# Tuning an antibody against a DUF551 protein

The target is a DUF551 domain-containing protein from Pseudomonadota. Its site spans strands and loops that mix aromatic, polar and charged side chains.

Target sequence: MNSWQPIATAPKDGTEILLFRSACVLDGEAVASRVTSGAWIEWQKTASEYHGTTGEYLGTSVQDEGASWMSWDGGFRYDAPPTHWMPLPDGPAQPPAMTGRESPE

The binder is an antibody Fv with a heavy chain (HC) and a light chain (LC), each numbered sequentially. Residues without a chain label belong to the target.

Starting design: VH: QVQLQESGPGLVEPSGTLSLTCAVSGGSTIDDFWWTWVRQTPGTGLEWIGEINDKGSTSYNPSLKSRVTISVDKSKNQFSLKLSSVIAADTAAYYCAREVMPFSLFDYWGQGTLVTVSS VL: DIQMTQSPSSLSASVGDRVSITCRASQNIGIYLNWYQQKPGKAPKLLINAASNLQSGVPSRVSGSGSGTDFTLTISSLQSEDFATYYCQQTYIDPFTFGQGTKVEIK

In silico complex, binder last:
Amino acid sequence: MNSWQPIATAPKDGTEILLFRSACVLDGEAVASRVTSGAWIEWQKTASEYHGTTGEYLGTSVQDEGASWMSWDGGFRYDAPPTHWMPLPDGPAQPPAMTGRESPE
Amino acid sequence: QVQLQESGPGLVEPSGTLSLTCAVSGGSTIDDFWWTWVRQTPGTGLEWIGEINDKGSTSYNPSLKSRVTISVDKSKNQFSLKLSSVIAADTAAYYCAREVMPFSLFDYWGQGTLVTVSS
Amino acid sequence: DIQMTQSPSSLSASVGDRVSITCRASQNIGIYLNWYQQKPGKAPKLLINAASNLQSGVPSRVSGSGSGTDFTLTISSLQSEDFATYYCQQTYIDPFTFGQGTKVEIK
């Protein structure tokens, strides 16, 4: 039986899981609790580098980086992270493949 | 509710310095976000100027980089823009905005302030 | 810099119409694209983040799709409050460039 567990025990390896955040105050406004699916994702913010004298484009560098719980609907704020998780449930049971051995009954 | 408000002189003489401040209020602090300046003219449209995070790390549009300084004052919950050596083409509406990582979510904007460069 | 090209530059439509606005990036930007609505005298209002993530308070008739270089903003049944100018913005790499805008006008 799957049940909600504290987020501290969640896998941080990119496995997709269900995520729950309790109701909270965000940016001075009350927000309802939230359930969605997501994973722990490492992210980087990159910036363009240019030669100080010639202006030549030199490539990119990492300007900021971190990790966060990410969901299909955008991600969780640093100050309003998910509080619980559980494994994705299995889908509904599928009928067995018809192999000629099964009775229609 | 989070509010951003630009302030500063609306008229700047050519070759002078454009100086704006964005005050942040209503449930947000400078911490944990990136803070952005954008300007808009009918001729050039919307143009990203640059941004700063709460630790003072900056990124500037290369077209403006030699003239732009963005800074943060955490004690006043404000960040600012200075654009030096201004010309007529710098006449624009200037907006400040909050940027939330990781996907650069620009969720709150100031109402904008018009700055005119004219003698 | 990544050039963002919107199409069309303007369109006329009636309440109840389905409208679509396209945005093309000059290189692959993944899903790093925002859509904004702007009315005269107002700041841009964020509608869509990361190509498809609808912002809180934005009506469900508004949607975004696409990845890579081609992106679409769709309003499924245009309402009177939707007459505005719409902008896309790439957030893949600085400078974070905007499209030139699409003005949606009544009739």

All structures and binding effects here come from computation, and none has been measured. Each step is compared with the working design, the best one up to that point.

## 1. HC R98N

HC Arg98, in CDR-H3, forms a salt bridge with Asp27 but lies near the like charge of Arg77. What happens when it becomes a neutral asparagine?

Predicted affinity holds about level, and the mutation is not kept. HC Asn98 only grazes Tyr78, and the pose shifts, letting HC Tyr108 hydrogen-bond to Arg77. New bonding and reduced repulsion may offset the lost bridge.

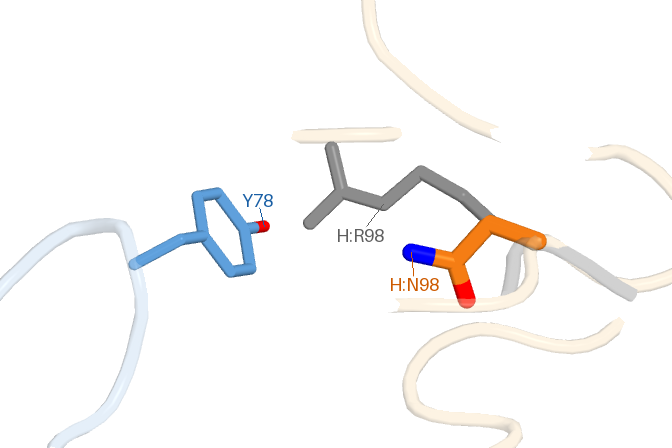
HC R98N near Tyr78, with the old binder laid onto the new pose, the old side chain gray, the new one orange and target residues blue. The close-ups each come from a single predicted structure, whose polar contacts are dashed; the text counts only contacts that most of the models share.

## 2. HC S57L

HC Ser57, in CDR-H2, brushes Gln63. Does a larger, hydrophobic leucine make a difference?

It is predicted to be harmless but no help, so serine stays. Leucine makes the same faint contact, suggesting that it finds little surface to bury.

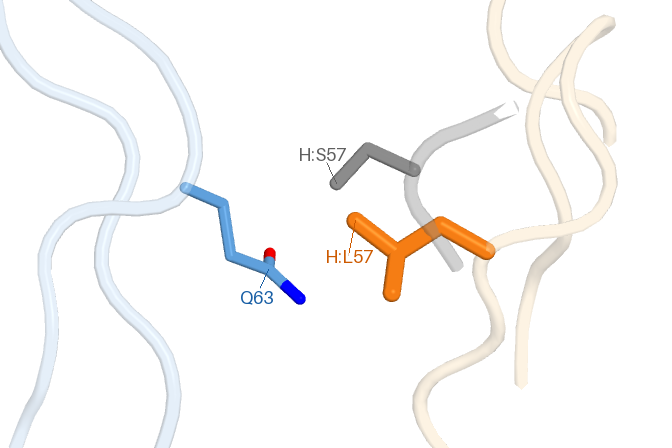
HC S57L beside Gln63.

## 3. HC P102F

HC Pro102, in CDR-H3, rests against Trp43 and Met70. How does phenylalanine fare on this nonpolar patch?

Predicted affinity falls, and proline stays. No reliable pose emerges, so the cause is uncertain, but proline's compact ring may shape the loop to fit the patch.

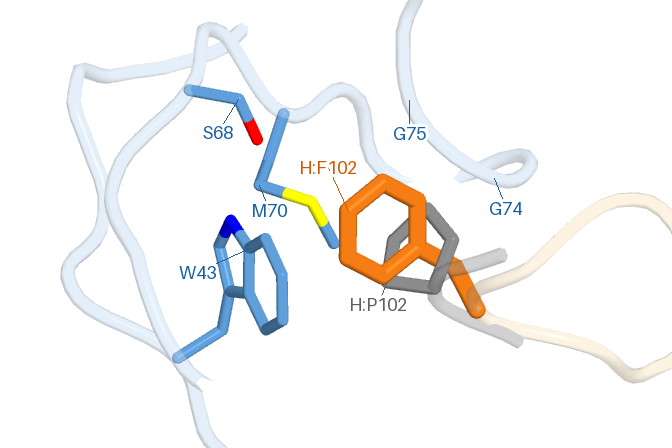
HC P102F with Trp43, Ser68, Met70, Gly74 and Gly75.

## 4. HC N53R

HC Asn53, in CDR-H2, just reaches Asp64. What comes of placing a positive charge here?

The calculation shows no real preference, and asparagine is retained. Arginine forms a salt bridge with Asp64, but the pose shifts and HC Arg98 loses its bridge to Asp27. Gain and loss may cancel.

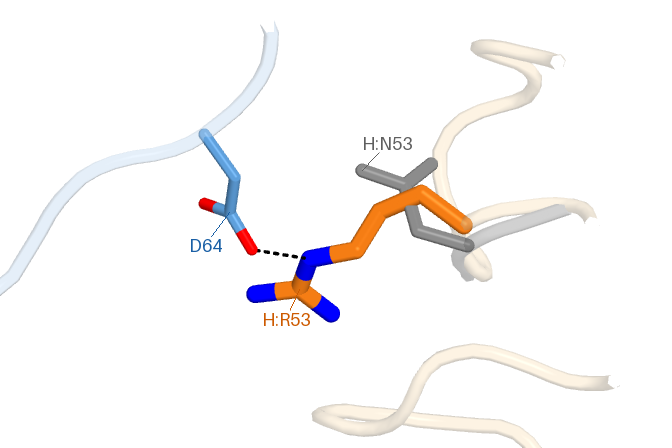
HC N53R beside Asp64, with the old binder laid onto the new pose.

## 5. HC S59G

HC Ser59, in CDR-H2, lightly touches Ala47 and Gln63. Does removing its side chain matter?

Predicted affinity hardly moves, and the mutation is set aside. Glycine has no lasting contact, and HC Trp34 loses its hydrogen bond to Asp64, so neither interaction seems decisive here.

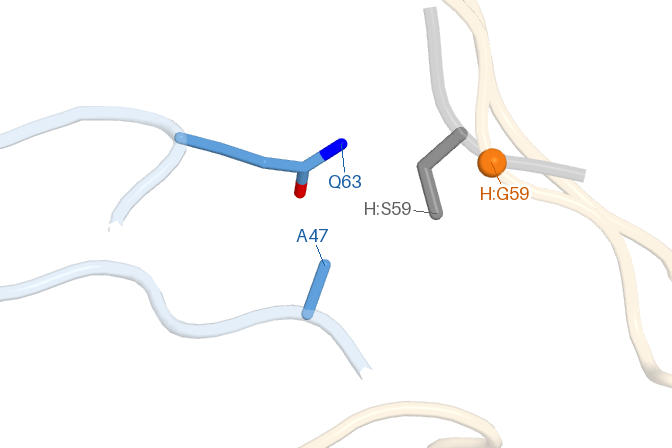
HC S59G near Ala47 and Gln63.

## 6. LC I93Q

LC Ile93, in CDR-L3, lies against the strand residues Thr46 and Ala47. How does polar glutamine compare?

The swap is predicted to be harmless, with no gain, so isoleucine remains. Glutamine merely skims Ser48, and HC contacts with Tyr78 and Gln63 are lost. The contacts do not explain why this costs so little.

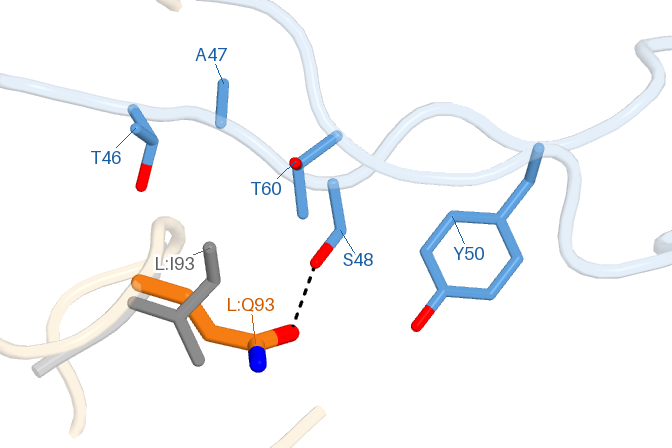
LC I93Q with Thr46, Ala47, Ser48, Tyr50 and Thr60.

## 7. HC D32F

HC Asp32, in CDR-H1, sits against Tyr78. What does an aromatic ring do beside that tyrosine?

The mutation is disfavored by the calculation and dropped. The complex cannot be modelled with confidence; possibly the loop has too little room for a bulky side chain here.

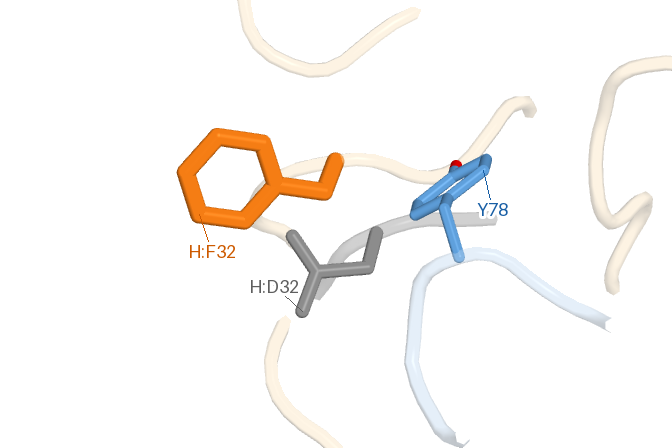
HC D32F beside Tyr78.

## 8. HC F103L

HC Phe103, in CDR-H3, leans on Met70. What follows from swapping it for leucine, another hydrophobic residue?

This is predicted to be harmful, so phenylalanine stays. There is no dependable pose to inspect, but a flat ring may suit the methionine, or support the loop, better than a branched chain.

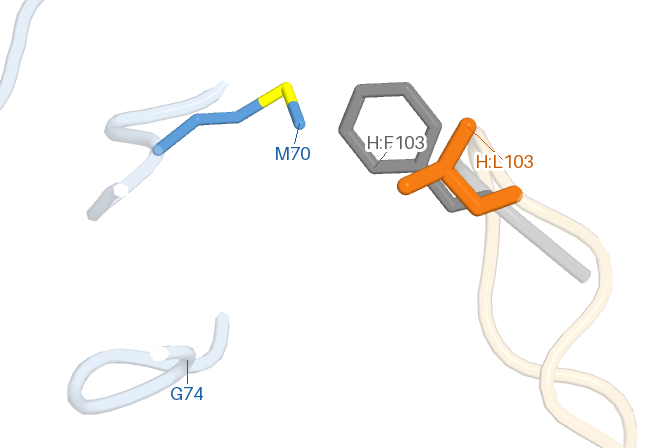
HC F103L near Met70 and Gly74.

## 9. LC D94A

LC Asp94, in CDR-L3, touches Ala47 and hydrogen-bonds to Ser48. What happens when it is trimmed to alanine?

Predicted affinity rises, and LC D94A enters the working design. Alanine keeps the Ala47 contact and pairs its backbone with those of Thr46 and Ser48. The LC Tyr92 backbone also bonds to Thr46, and LC Asp1 to Tyr50. A small side chain probably lets the loop settle along the target's strand.

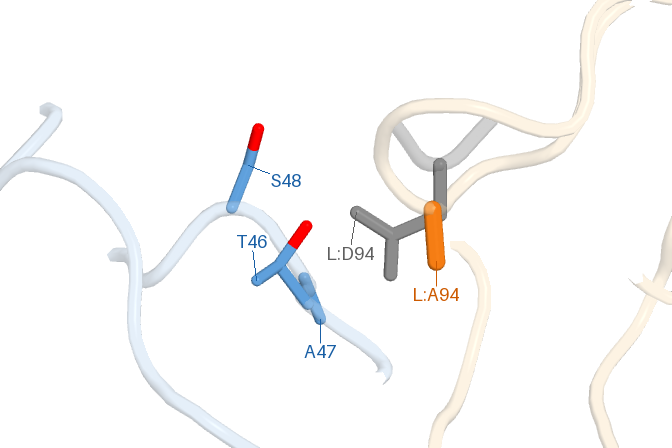
LC D94A with Thr46, Ala47 and Ser48.

## 10. HC E99I

HC Glu99, in CDR-H3, makes a salt bridge with Lys45. How does the interface respond to isoleucine?

Predicted affinity is about the same, and glutamate is retained. Isoleucine makes no consistent contact, while LC Ile93 gains packing against Thr46. HC Glu51, another partner of Lys45, may make the lost bridge dispensable.

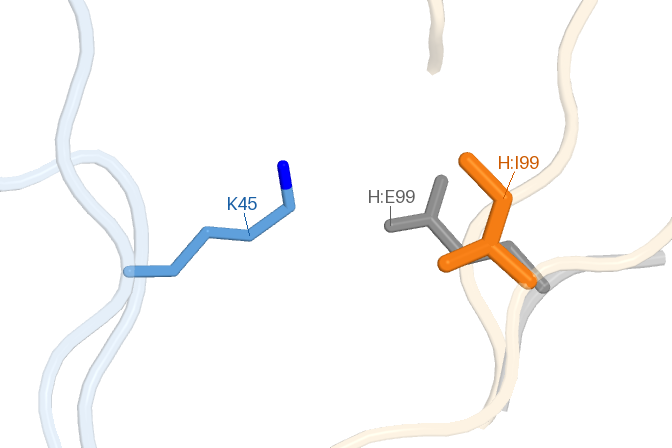
HC E99I near Lys45.

## 11. HC S57K

In the working design, HC Ser57 has no stable contact with the target. Does lysine change anything?

The calculation favors it, and it is carried forward. Lysine lies against Gln63. Since leucine made no difference earlier, greater reach and a charged tip probably suit this polar neighbour better than bulk alone.

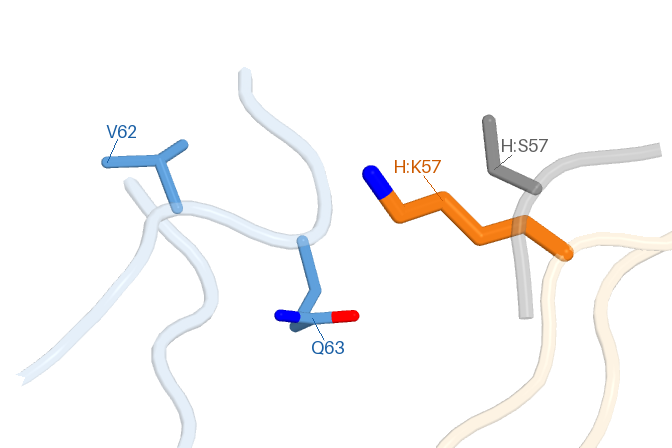
HC S57K with Val62 and Gln63.

## 12. LC N53L

LC Asn53, in CDR-L2, grazes Trp72 and Gly74. What does a nonpolar residue of similar size do here?

Leucine is predicted to be helpful and joins the working design. Its light contacts extend to Met70 and Arg77. HC Arg98 is no longer close to Arg77, although HC Phe33 and HC Pro102 lose some packing. A better hydrophobic match or less repulsion may contribute, but the contacts give no clear answer.

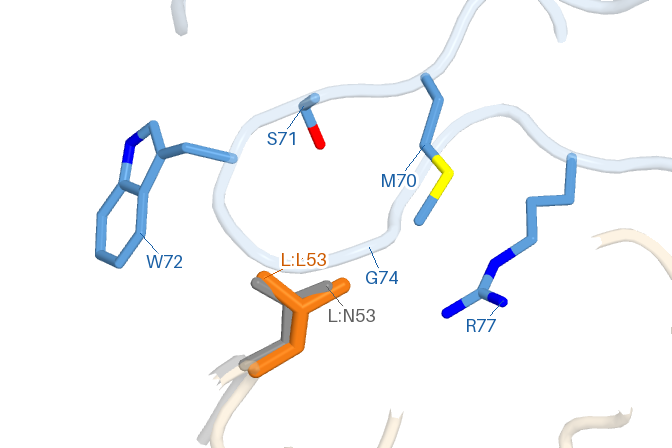
LC N53L with Met70, Ser71, Trp72, Gly74 and Arg77.

## 13. HC S104Y

HC Ser104, in CDR-H3, is in faint contact with Lys45. How does the much larger tyrosine fare?

Predicted affinity falls, and serine stays. Tyrosine does lie against Lys45, and its loop neighbours gain packing, but HC Arg98 is again near Arg77 and HC Gln1 loses packing on Glu29. These indirect costs may outweigh the added contact.

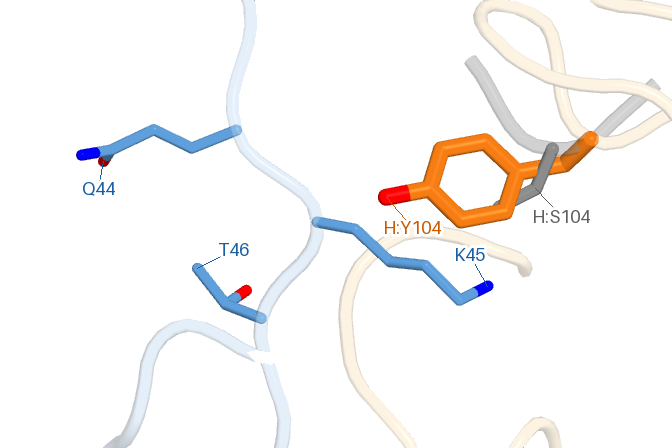
HC S104Y with Gln44, Lys45 and Thr46.

## 14. HC R98F/P102T/D107G and LC L53N

HC Arg98 now engages Asp27 and Tyr78, while HC Pro102 meets Ile41, Trp43 and Arg77. HC Asp107 lies near the like-charged Asp27, and LC Leu53 skims the region around Trp72. What results from changing them together?

Predicted affinity falls sharply, and none is kept. No trustworthy pose is found, and no single mutation can be blamed. The set removes a salt bridge and the proline and reverses step 12, which plausibly outweighs any relief of repulsion.

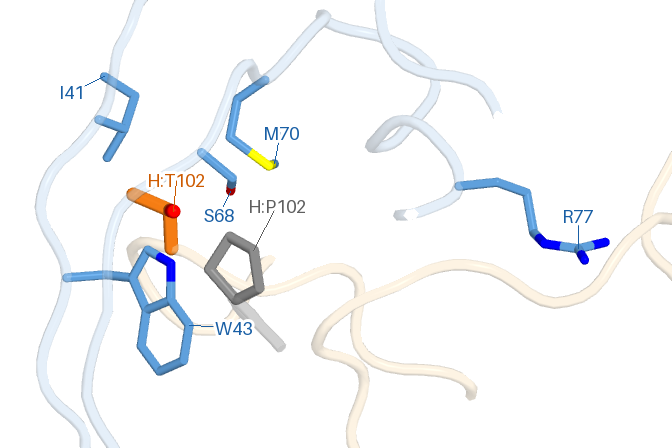
HC P102T with Ile41, Trp43, Ser68, Met70 and Arg77.

## 15. HC D32G/F33D/L105Y and LC F96W

In CDR-H1, HC Asp32 now lacks a steady partner and HC Phe33 rests on Tyr78. HC Leu105 in CDR-H3 touches Arg77, and LC Phe96 in CDR-L3 brushes Lys45 and Thr46. What is the effect of replacing all four?

The set is favored by the calculation and adopted whole. HC Asp33 forms a salt bridge with Arg77, and LC Trp96 lies against Lys45. HC Gly32 grazes Tyr78, HC Tyr105 has no lasting contact, and HC Val2 gains backbone pairing with Asp27. The charge pair and the broad ring beside the lysine are plausible contributors, though neither is tested alone.

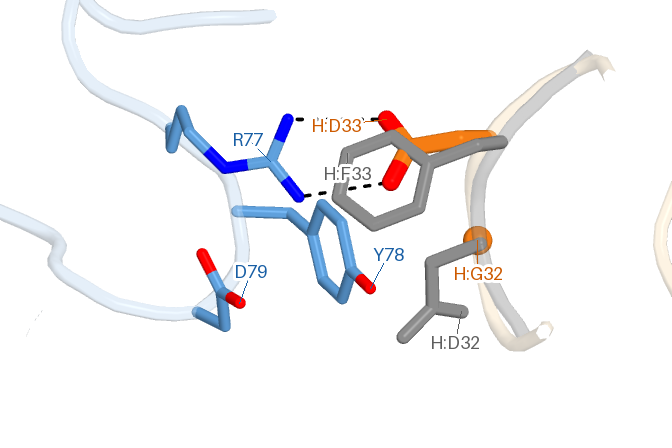
HC D32G/F33D with Arg77, Tyr78 and Asp79.

## 16. HC D31G/G32L/S59R/P102N

The HC Asp31 backbone bonds to Tyr78, which HC Gly32 just reaches. HC Ser59 skims Ala47 and Gln63, and HC Pro102 sits on Trp43 and Met70. How does this combination turn out?

It is predicted to be very harmful and is discarded. Without a reliable pose the cause stays open, although bulk at HC position 32 and loss of the proline echo steps 7 and 3.

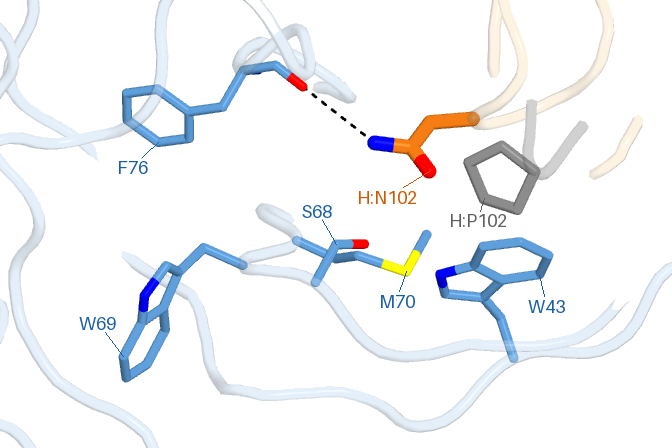
HC P102N with Trp43, Ser68, Trp69, Met70 and Phe76.

## 17. LC A94N

LC Ala94 touches Ala47 and pairs with the backbone of Thr46 and Ser48. What does an amide side chain bring?

Predicted affinity falls, so alanine remains. Asparagine keeps these interactions and adds hydrogen bonding to Ser48, so the contacts do not explain the result. As aspartate also trails alanine, stripping water from a polar group here may cost more than its bonds repay.

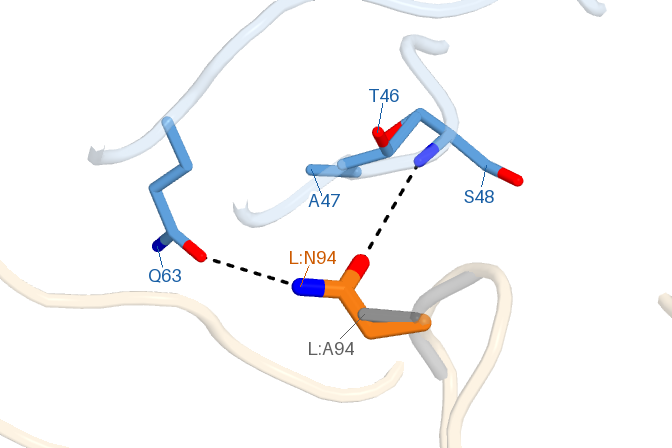
LC A94N with Thr46, Ala47, Ser48 and Gln63.

## 18. HC R98L

HC Arg98 bridges to Asp27 while sitting near Arg77. What happens with leucine in its place?

The calculation strongly disfavors it, and arginine stays. Leucine finds no steady partner. HC Tyr108 gains a hydrogen bond to Asp27, but HC Gln1 loses packing on Glu29, HC Val2 its backbone pairing with Asp27, and HC Asp33 its bridge to Arg77. Asparagine was tolerated in step 1, so either this position prefers a polar residue or the interface has come to depend on the arginine.

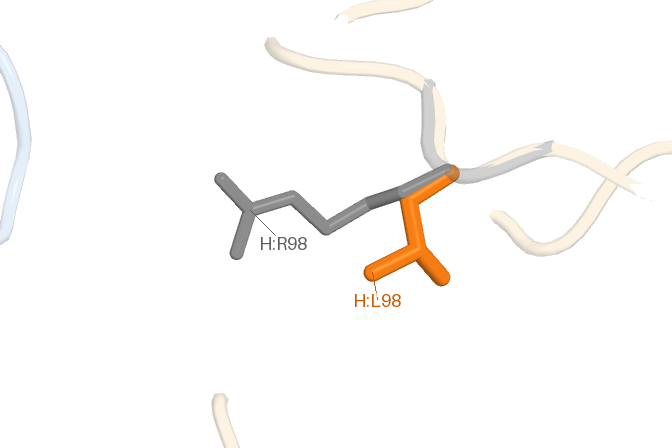
HC R98L, with the old binder laid onto the new pose and no target residue near enough to draw.

## What the predictions favor

The best design is the one from step 15, carrying HC D32G/F33D/S57K/L105Y and LC N53L/D94A/F96W. The calculation strongly favors it over the start and models its interface with confidence.

Final design: VH: QVQLQESGPGLVEPSGTLSLTCAVSGGSTIDGDWWTWVRQTPGTGLEWIGEINDKGKTSYNPSLKSRVTISVDKSKNQFSLKLSSVIAADTAAYYCAREVMPFSYFDYWGQGTLVTVSS VL: DIQMTQSPSSLSASVGDRVSITCRASQNIGIYLNWYQQKPGKAPKLLINAASLLQSGVPSRVSGSGSGTDFTLTISSLQSEDFATYYCQQTYIAPWTFGQGTKVEIK

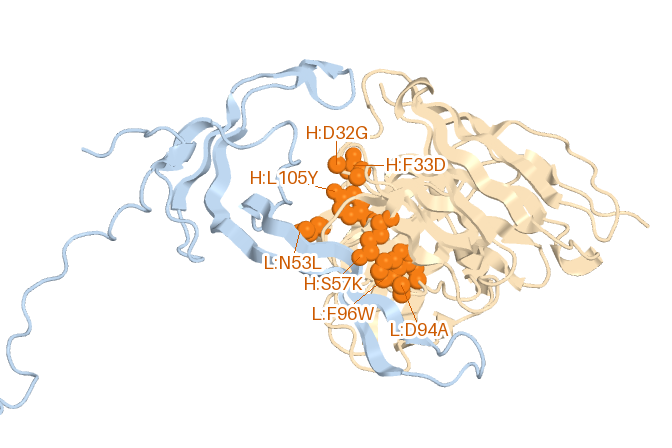
The whole final complex, with the target pale blue, the binder pale orange and side chains that differ from the start as orange spheres.

Along the strand from Thr46 to Ser48, the predictions favor backbone pairing, with a small alanine at LC position 94. The Trp43 and Met70 patch suits the nonpolar HC Met101 and HC Pro102. Phenylalanine is preferred to leucine at HC position 103, although it is not among the final contacts. Leucine is favored at LC position 53, and lysine at HC position 57, where it reaches Gln63.

The target's charges are met by opposite ones: Asp27 by HC Arg98, Arg77 by HC Asp33, and Lys45 by HC Glu51 and the more replaceable HC Glu99. The rings of HC Trp34 and LC Trp96 also lie against Lys45.

The predictions argue against replacing HC Pro102, adding bulk at HC positions 32 or 104, making HC position 98 hydrophobic, or placing aspartate or asparagine at LC position 94. An added contact is not enough by itself, and should be weighed against what it disturbs elsewhere.